Side-chain changes in a minibinder against a leucine rich repeat variant from Bifidobacterium adolescentis

Target sequence: MDWFTQVEALRRGGMPLADAVYSKERLVRAEAARHPDLTPRQERVLSRDPEPLVRALIAMRPGLDPDLADALSYDPDAHVLRAVAARLDLTDGQRARLARSEDAVVQSLIGRADAAAWLDGLPFAPEPAEGRKGLFR

Starting binder sequence: QDEEEEELKKRLELKLKAAKRFMKLYIKELKKEFRKENGDGDDEEDKEEFKRYLEDIKKDFEEEVEEFEEEVEKELR

The site was mostly helical. The binder's first helix ran from target L109 and L119, past target L57 and M60, to target W3 and F4. Its second helix met target F4, R11, R34 and the loop residue L88. All structures and outcomes here were computed, so the verdicts reflect predictions and no measured affinity. Residues belong to the binder unless marked as the target's, and the starting design served as the first lead.

1. Y53->W, D56->W and F68->L, all in the second helix, were computed to be strongly unfavorable. W53 still lay against target F4, V7 and R11, but lacked the tyrosine's hydrogen bond to target E31. W56 gave up a salt bridge to target R11, while L68 kept touching target L88. The lost polar pairings were plausible causes.

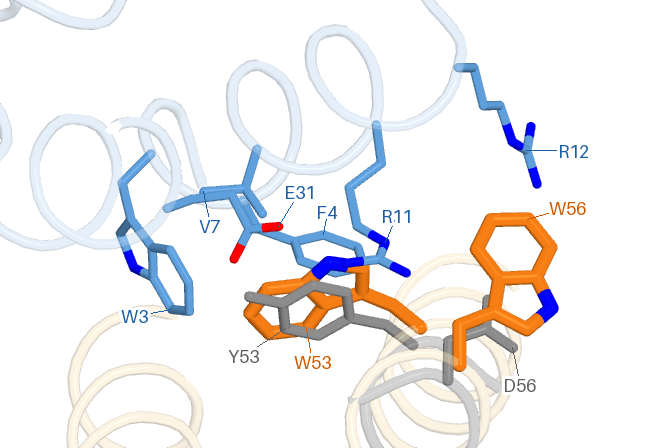
Y53->W and D56->W near target F4, V7, R11 and E31, with old side chains gray, new ones orange and target residues blue. In every panel, a dashed line is a polar contact in that particular model; the discussion ignores those that don't recur across predictions.

2. A18->H, L25->M and E33->S left predicted binding about the same, and the lead stayed. In a shifted pose, H18 reached target R82 and A86, and M25 traded target F124 for F136. S33 kept touching target W3 but lost the salt bridge to target R26, suggesting that this pair was dispensable.

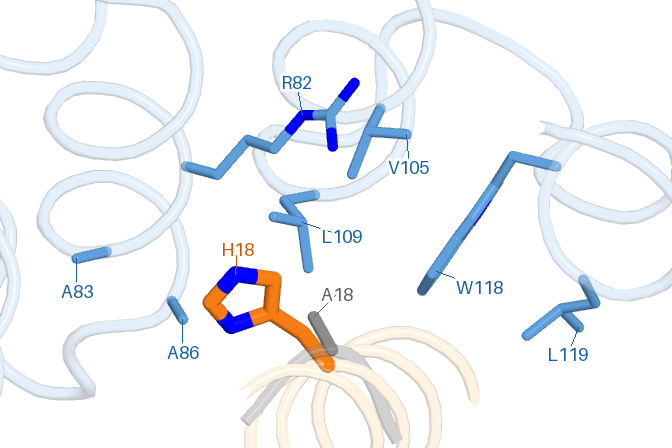
A18->H beside target R82, A86 and L109.

3. L25->Q, E29->Q and E33->K were predicted to be severely damaging. No reliable pose emerged, so new contacts could not be read. Both glutamates had paired with target R26, and removing them while adding a lysine may have turned attraction into repulsion.

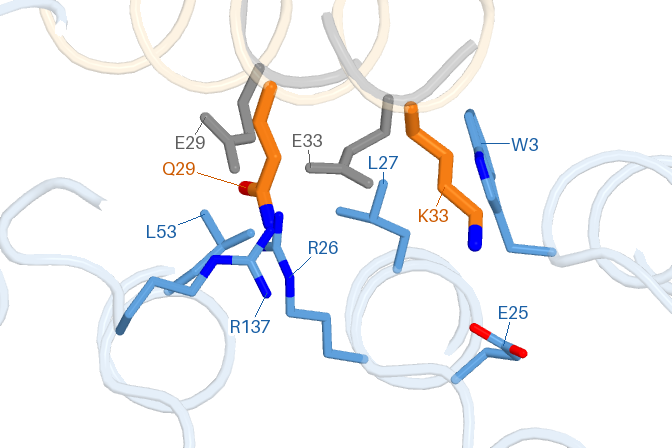
E33->K and E29->Q near target W3, R26 and L27, with the variant laid onto the earlier design's pose.

4. With K17->Y, Y26->E and L30->F, predicted binding was much weaker. Y26 had rested on target A30, R34, L53 and L57. Glutamate paired with target R34, but probably covered this largely nonpolar patch poorly, and it sat near the negative target E31. The pose moved, Y17 lost a salt bridge to target D120, and F30 kept the leucine's partners.

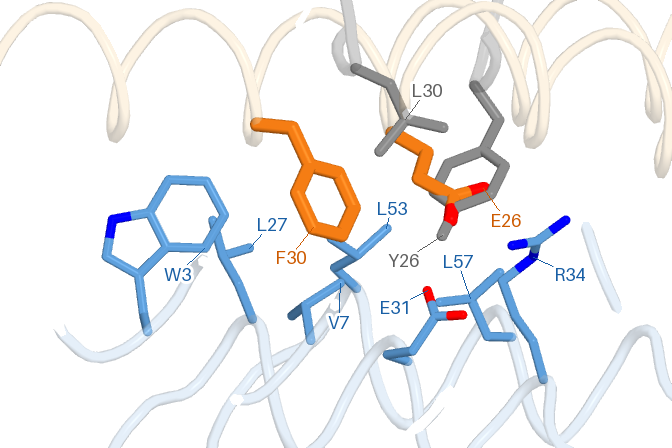
Y26->E and L30->F among target W3, L27, E31, R34 and L57.

5. L14->K, E33->M, E37->Q and D56->S were computed to be unfavorable. Leucine had nestled against target S108, L109, A116 and L119, whereas lysine kept only the last, as might be expected of a charge on a greasy patch. M33 and S56 each lost a salt bridge, and Q37's new hydrogen bond to target W3 evidently did not compensate.

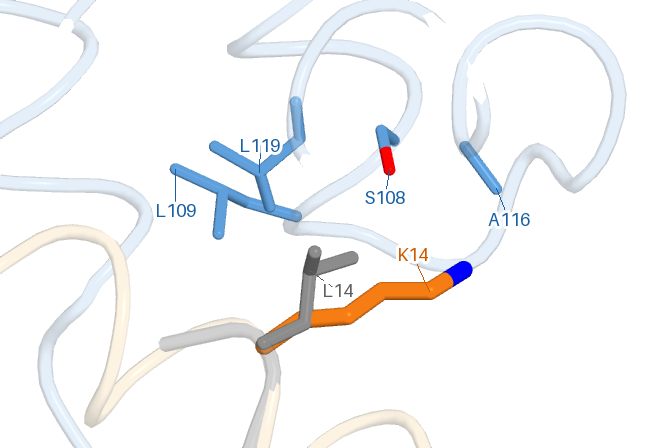
L14->K beside target S108, L109, A116 and L119.

6. R11->L, A18->H, E37->A and D46->K were predicted to be advantageous, and this variant became the current lead. The pose shifted, and L11 met target L109 and G111, where arginine had made no lasting contact. A37 removed a negative charge near target D2 and E25. K46 formed a salt bridge to target D2 and a hydrogen bond to target T5, while H18 reached target R82. Better charge matching and extra nonpolar contact may both have helped, though no change was tested alone.

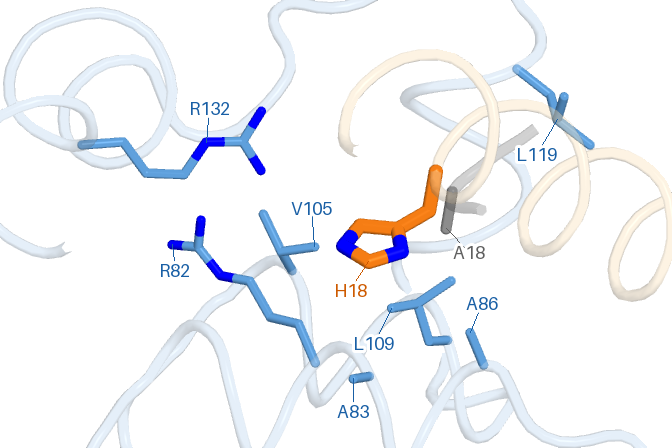
A18->H near target R82, L109 and L119.

7. L14->I, L25->M and E49->A were predicted to be tolerated, without displacing the current lead. I14 touched target S108 and L109 but left target A115, W118 and L119, while M25 gained target F124 and F136. A49 shed both a repulsion from target E8 and a salt bridge to target R12, so gains and losses may have cancelled.

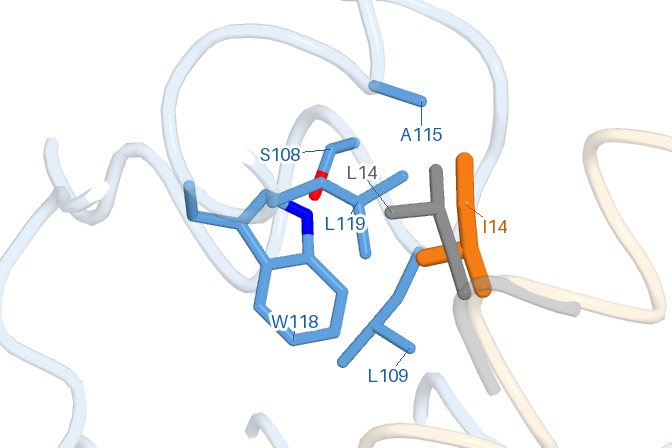
L14->I among target S108, L109, A115 and W118.

8. Predicted binding was weaker with L11->F, A37->L and F50->Y. F11 added target I110, and L37 pressed closer to target D2 and W3. However, Y50 lost target W3, and hydrogen bonds from E33, N38 and K46 to the target's N-terminal residues disappeared. The larger side chains may have disturbed that corner.

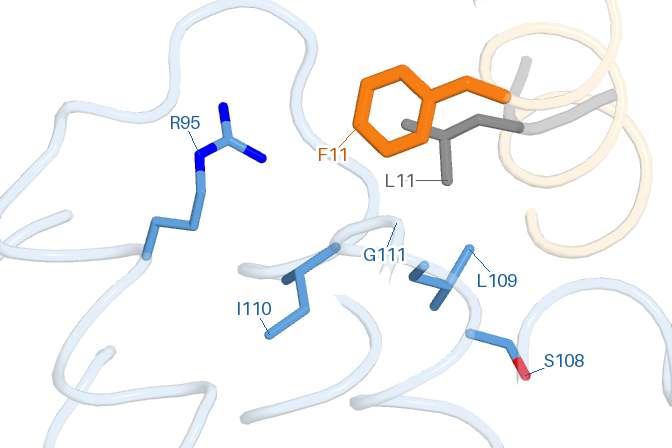
L11->F beside target L109, I110 and G111.

9. L12->S, E13->F, K17->Y and H18->K were predicted to be damaging. S12 and F13 made no lasting target contact, and Y17 touched target W118 as lysine had. K18 added target V105 but brought a positive charge beside target R82, a possible penalty. K15 also lost target L109, and E71 lost target L88.

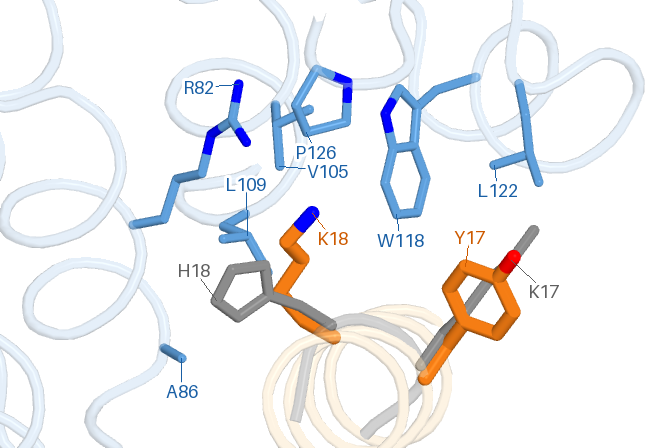
H18->K and K17->Y near target R82, V105, L109 and W118.

10. K10->F, L25->D, E33->L and D56->Y were computed to be highly unfavorable. F10 gained target A115, A116 and L119, but D25 put a charge against target F136. The salt bridges from positions 29 and 33 to target R26 vanished, as did that from 56 to target R11. Y26 also came off target R34 and L57. New packing at the edge apparently could not replace these contacts.

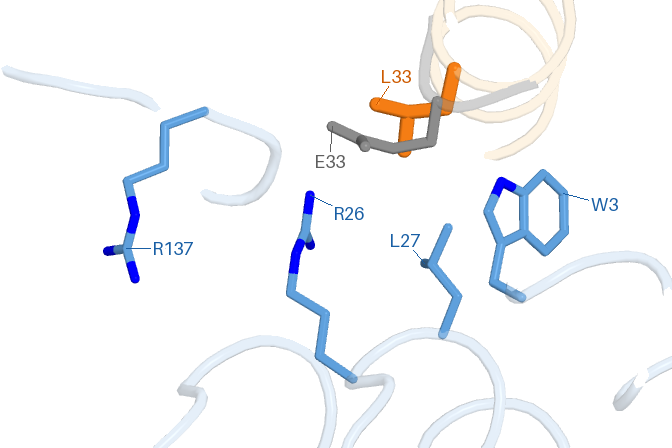
E33->L beside target W3, R26 and L27.

11. K15->V, R21->F, F22->L and F34->K made predicted binding far weaker, leaving no trustworthy pose. K15 had hydrogen bonded to the backbone of target A85 and R87, which a valine side chain cannot do. F22 had covered target A56, L57 and M60, and F34 had touched target F4. Any of these losses could have mattered.

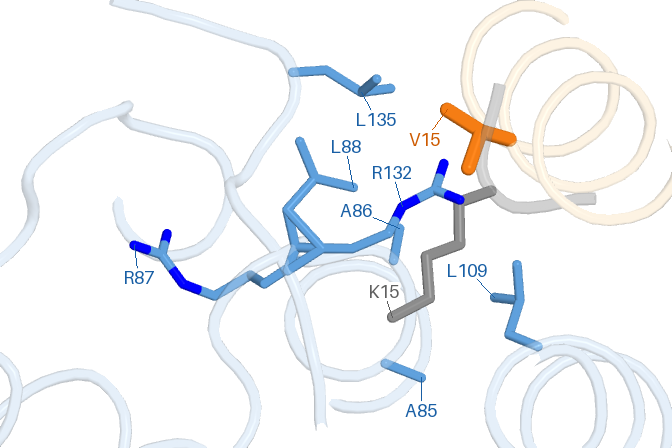
K15->V near target A85, A86, R87 and L109.

12. E13->K, F22->A, Y26->M and L30->F were predicted to be very damaging. A22 retained only target M60, M26 lost target L53, and the pose shifted. K13 stayed clear of the target, and F30 still touched target W3 and L27. Removing two central rings probably left the nonpolar surface poorly filled, though L30->F, also present in variant 4, could have contributed.

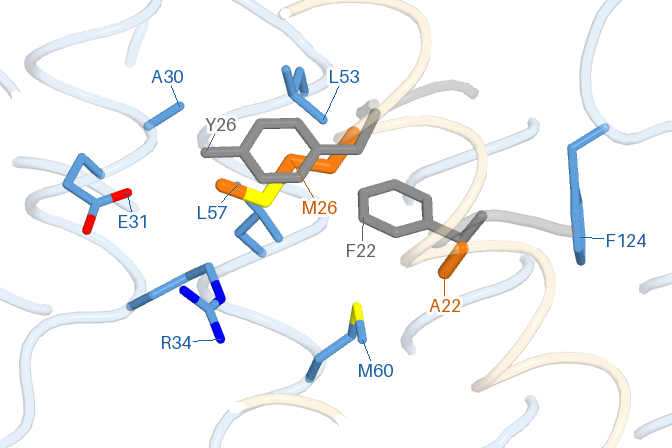
Y26->M and F22->A facing target R34, L53, L57 and M60.

13. Predicted binding was stronger with L14->I, A19->V and F68->M, which were carried forward as the current lead. V19 reached target M60, where alanine had made no lasting contact. I14 traded target W118 for L109, and M68 kept target L88. F61 and V72 newly met target M60 and L88, respectively. Since L14->I had also appeared in a neutral variant, closer packing around the other two changes was an attractive but unproven explanation.

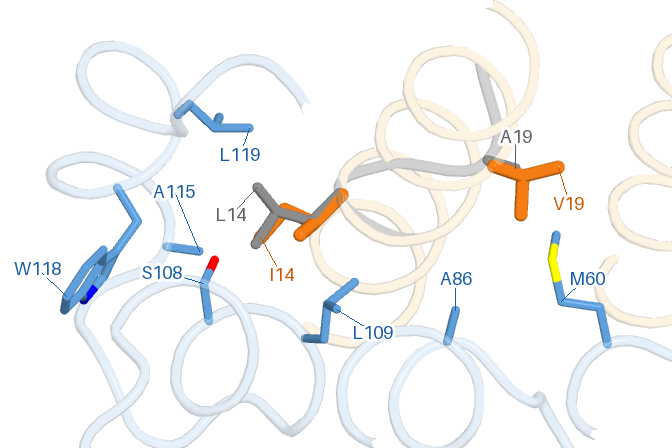
L14->I and A19->V near target M60, S108, L109 and L119.

14. K15->R, R21->K, L25->H and F50->T were computed to be markedly unfavorable. Arginine kept the backbone hydrogen bond to target R87 but exchanged target A85 for L109. H25 lost leucine's packing on target A125, P126 and F136, T50 lost target W3, and K21 lost an already faint contact. Nonpolar packing thus thinned in two separate places, which may explain the drop.

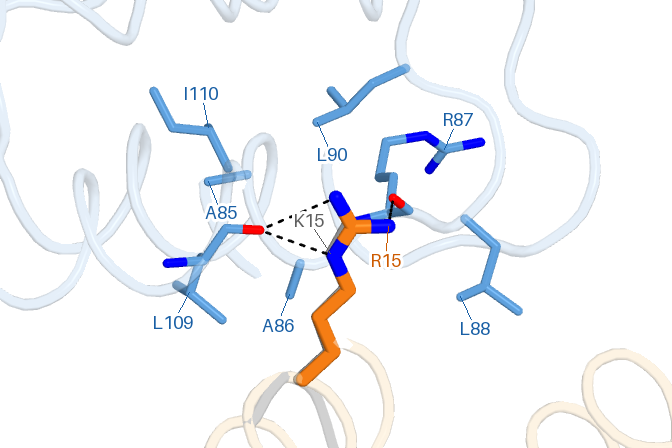
K15->R beside target A85, R87 and L109.

15. H18->L, F22->Y, A37->I and E64->M were computed to be about neutral and were not kept. L18 held the histidine's partners. Y22 stayed on target M60 but left target A56 and L57 for H79, A83 and F124, hydrogen bonding to the backbone of target H79. I37 packed on target D2, W3 and F4, while M64 only grazed the target. An aromatic ring at 22 seemed able to find alternative partners.

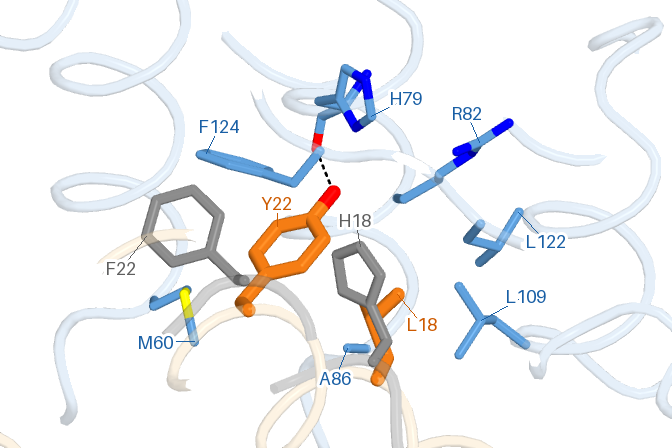
F22->Y and H18->L near target M60, H79, R82 and F124.

16. With F22->R, L25->V, E33->R and E64->Q, predicted binding was much weaker. The binder adopted a different pose, with R22 on target A86, V25 on target L88, R33 on target L119 and Q64 on target A104 and V105. In the old pose, the arginines would have faced a nonpolar patch and the positive target R26, which likely disfavored it.

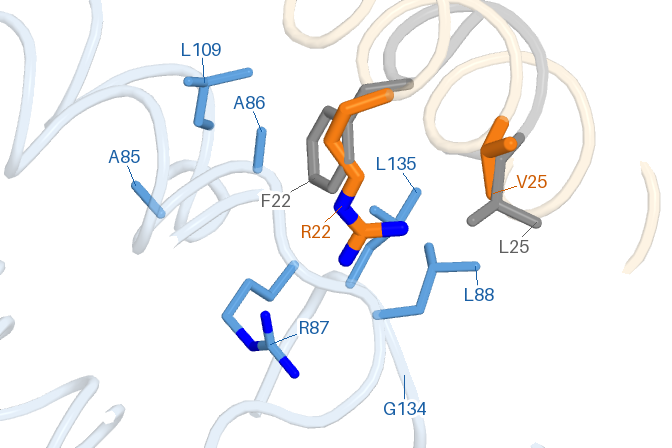
F22->R and L25->V near target A86 and L88, with the old binder laid onto the new pose.

17. L25->M, E29->D and K32->E were predicted to be tolerated, and the current lead stood. M25 kept target F136 and swapped target A125 and P126 for F124. The shorter D29 still paired with target R26, and neither residue at 32 held the target. Preserving each contact's chemistry appeared sufficient.

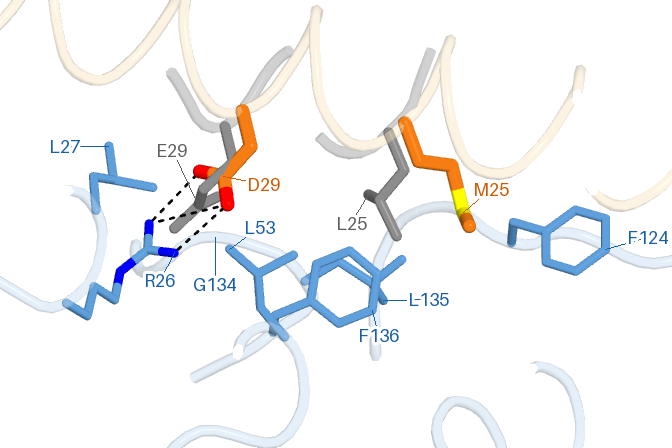
L25->M and E29->D near target R26, F124 and F136.

18. L25->M, K32->E and E33->S left predicted binding essentially unchanged, and were not adopted. M25 moved to target L135, and E32 stayed off the target. S33 kept target W3 but lost its backbone hydrogen bond there, along with target L27 and the salt bridge to target R26. As in variant 2, E29 remained to pair with that arginine, perhaps cushioning the loss.

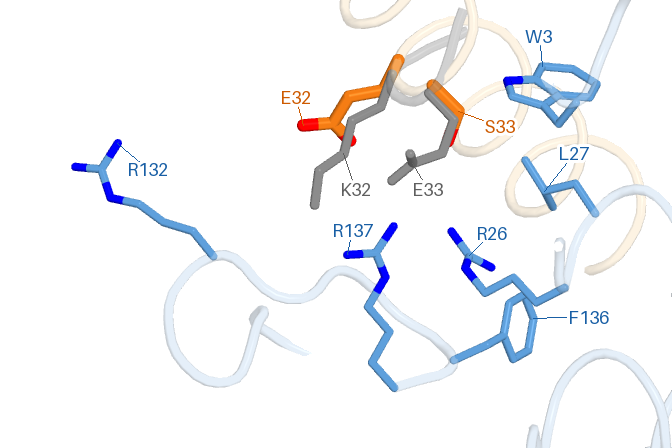
E33->S and K32->E near target W3, R26 and R137.

The best design overall was variant 13, which was predicted to bind better than the start and had a confidently modelled interface. It carried R11->L, L14->I, A18->H, A19->V, E37->A, D46->K and F68->M.

Final binder sequence: QDEEEEELKKLLEIKLKHVKRFMKLYIKELKKEFRKANGDGDDEEKKEEFKRYLEDIKKDFEEEVEEMEEEVEKELR

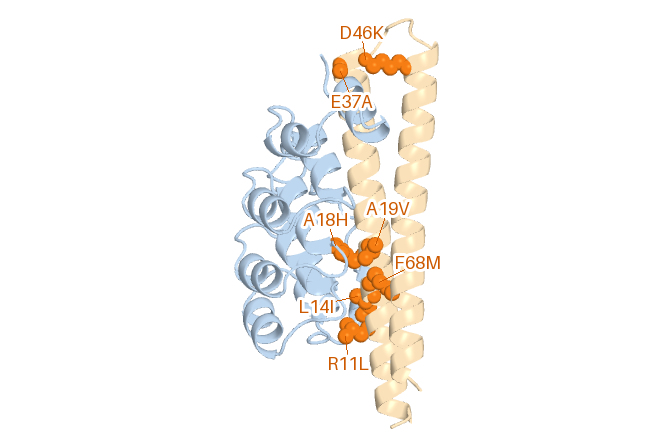
The final complex, with the target pale blue, the binder pale orange and side chains that differ from the start as orange spheres.

Because changes always came in groups, the preferences at single positions remained inferences. The predictions favored an aromatic center, with phenylalanine or tyrosine at 22 against target M60 and tyrosine at 26 against target R34, L53 and L57. Around it they favored aliphatic side chains: leucine at 11 and leucine or isoleucine at 14 near target L109, valine at 19 on target M60, and leucine or methionine at 25 by the target's C-terminal loop. L30, F34, F50 and Y53 covered the region around target W3 and F4, and every variant replacing one of them fared worse.

Among polar contacts, the predictions favored K15 against the backbone of target A85 and R87, an acid at 29 for target R26, and D56 for target R11. Near target D2, they favored lysine at 46 and an uncharged residue at 37. Position 33 accepted serine, and position 32 took either charge. The changes to avoid, by these predictions, were removing the central rings, placing polar or charged groups at 14 or 25, putting positive charge opposite target R26, and trading the salt bridge at 56 for bulk.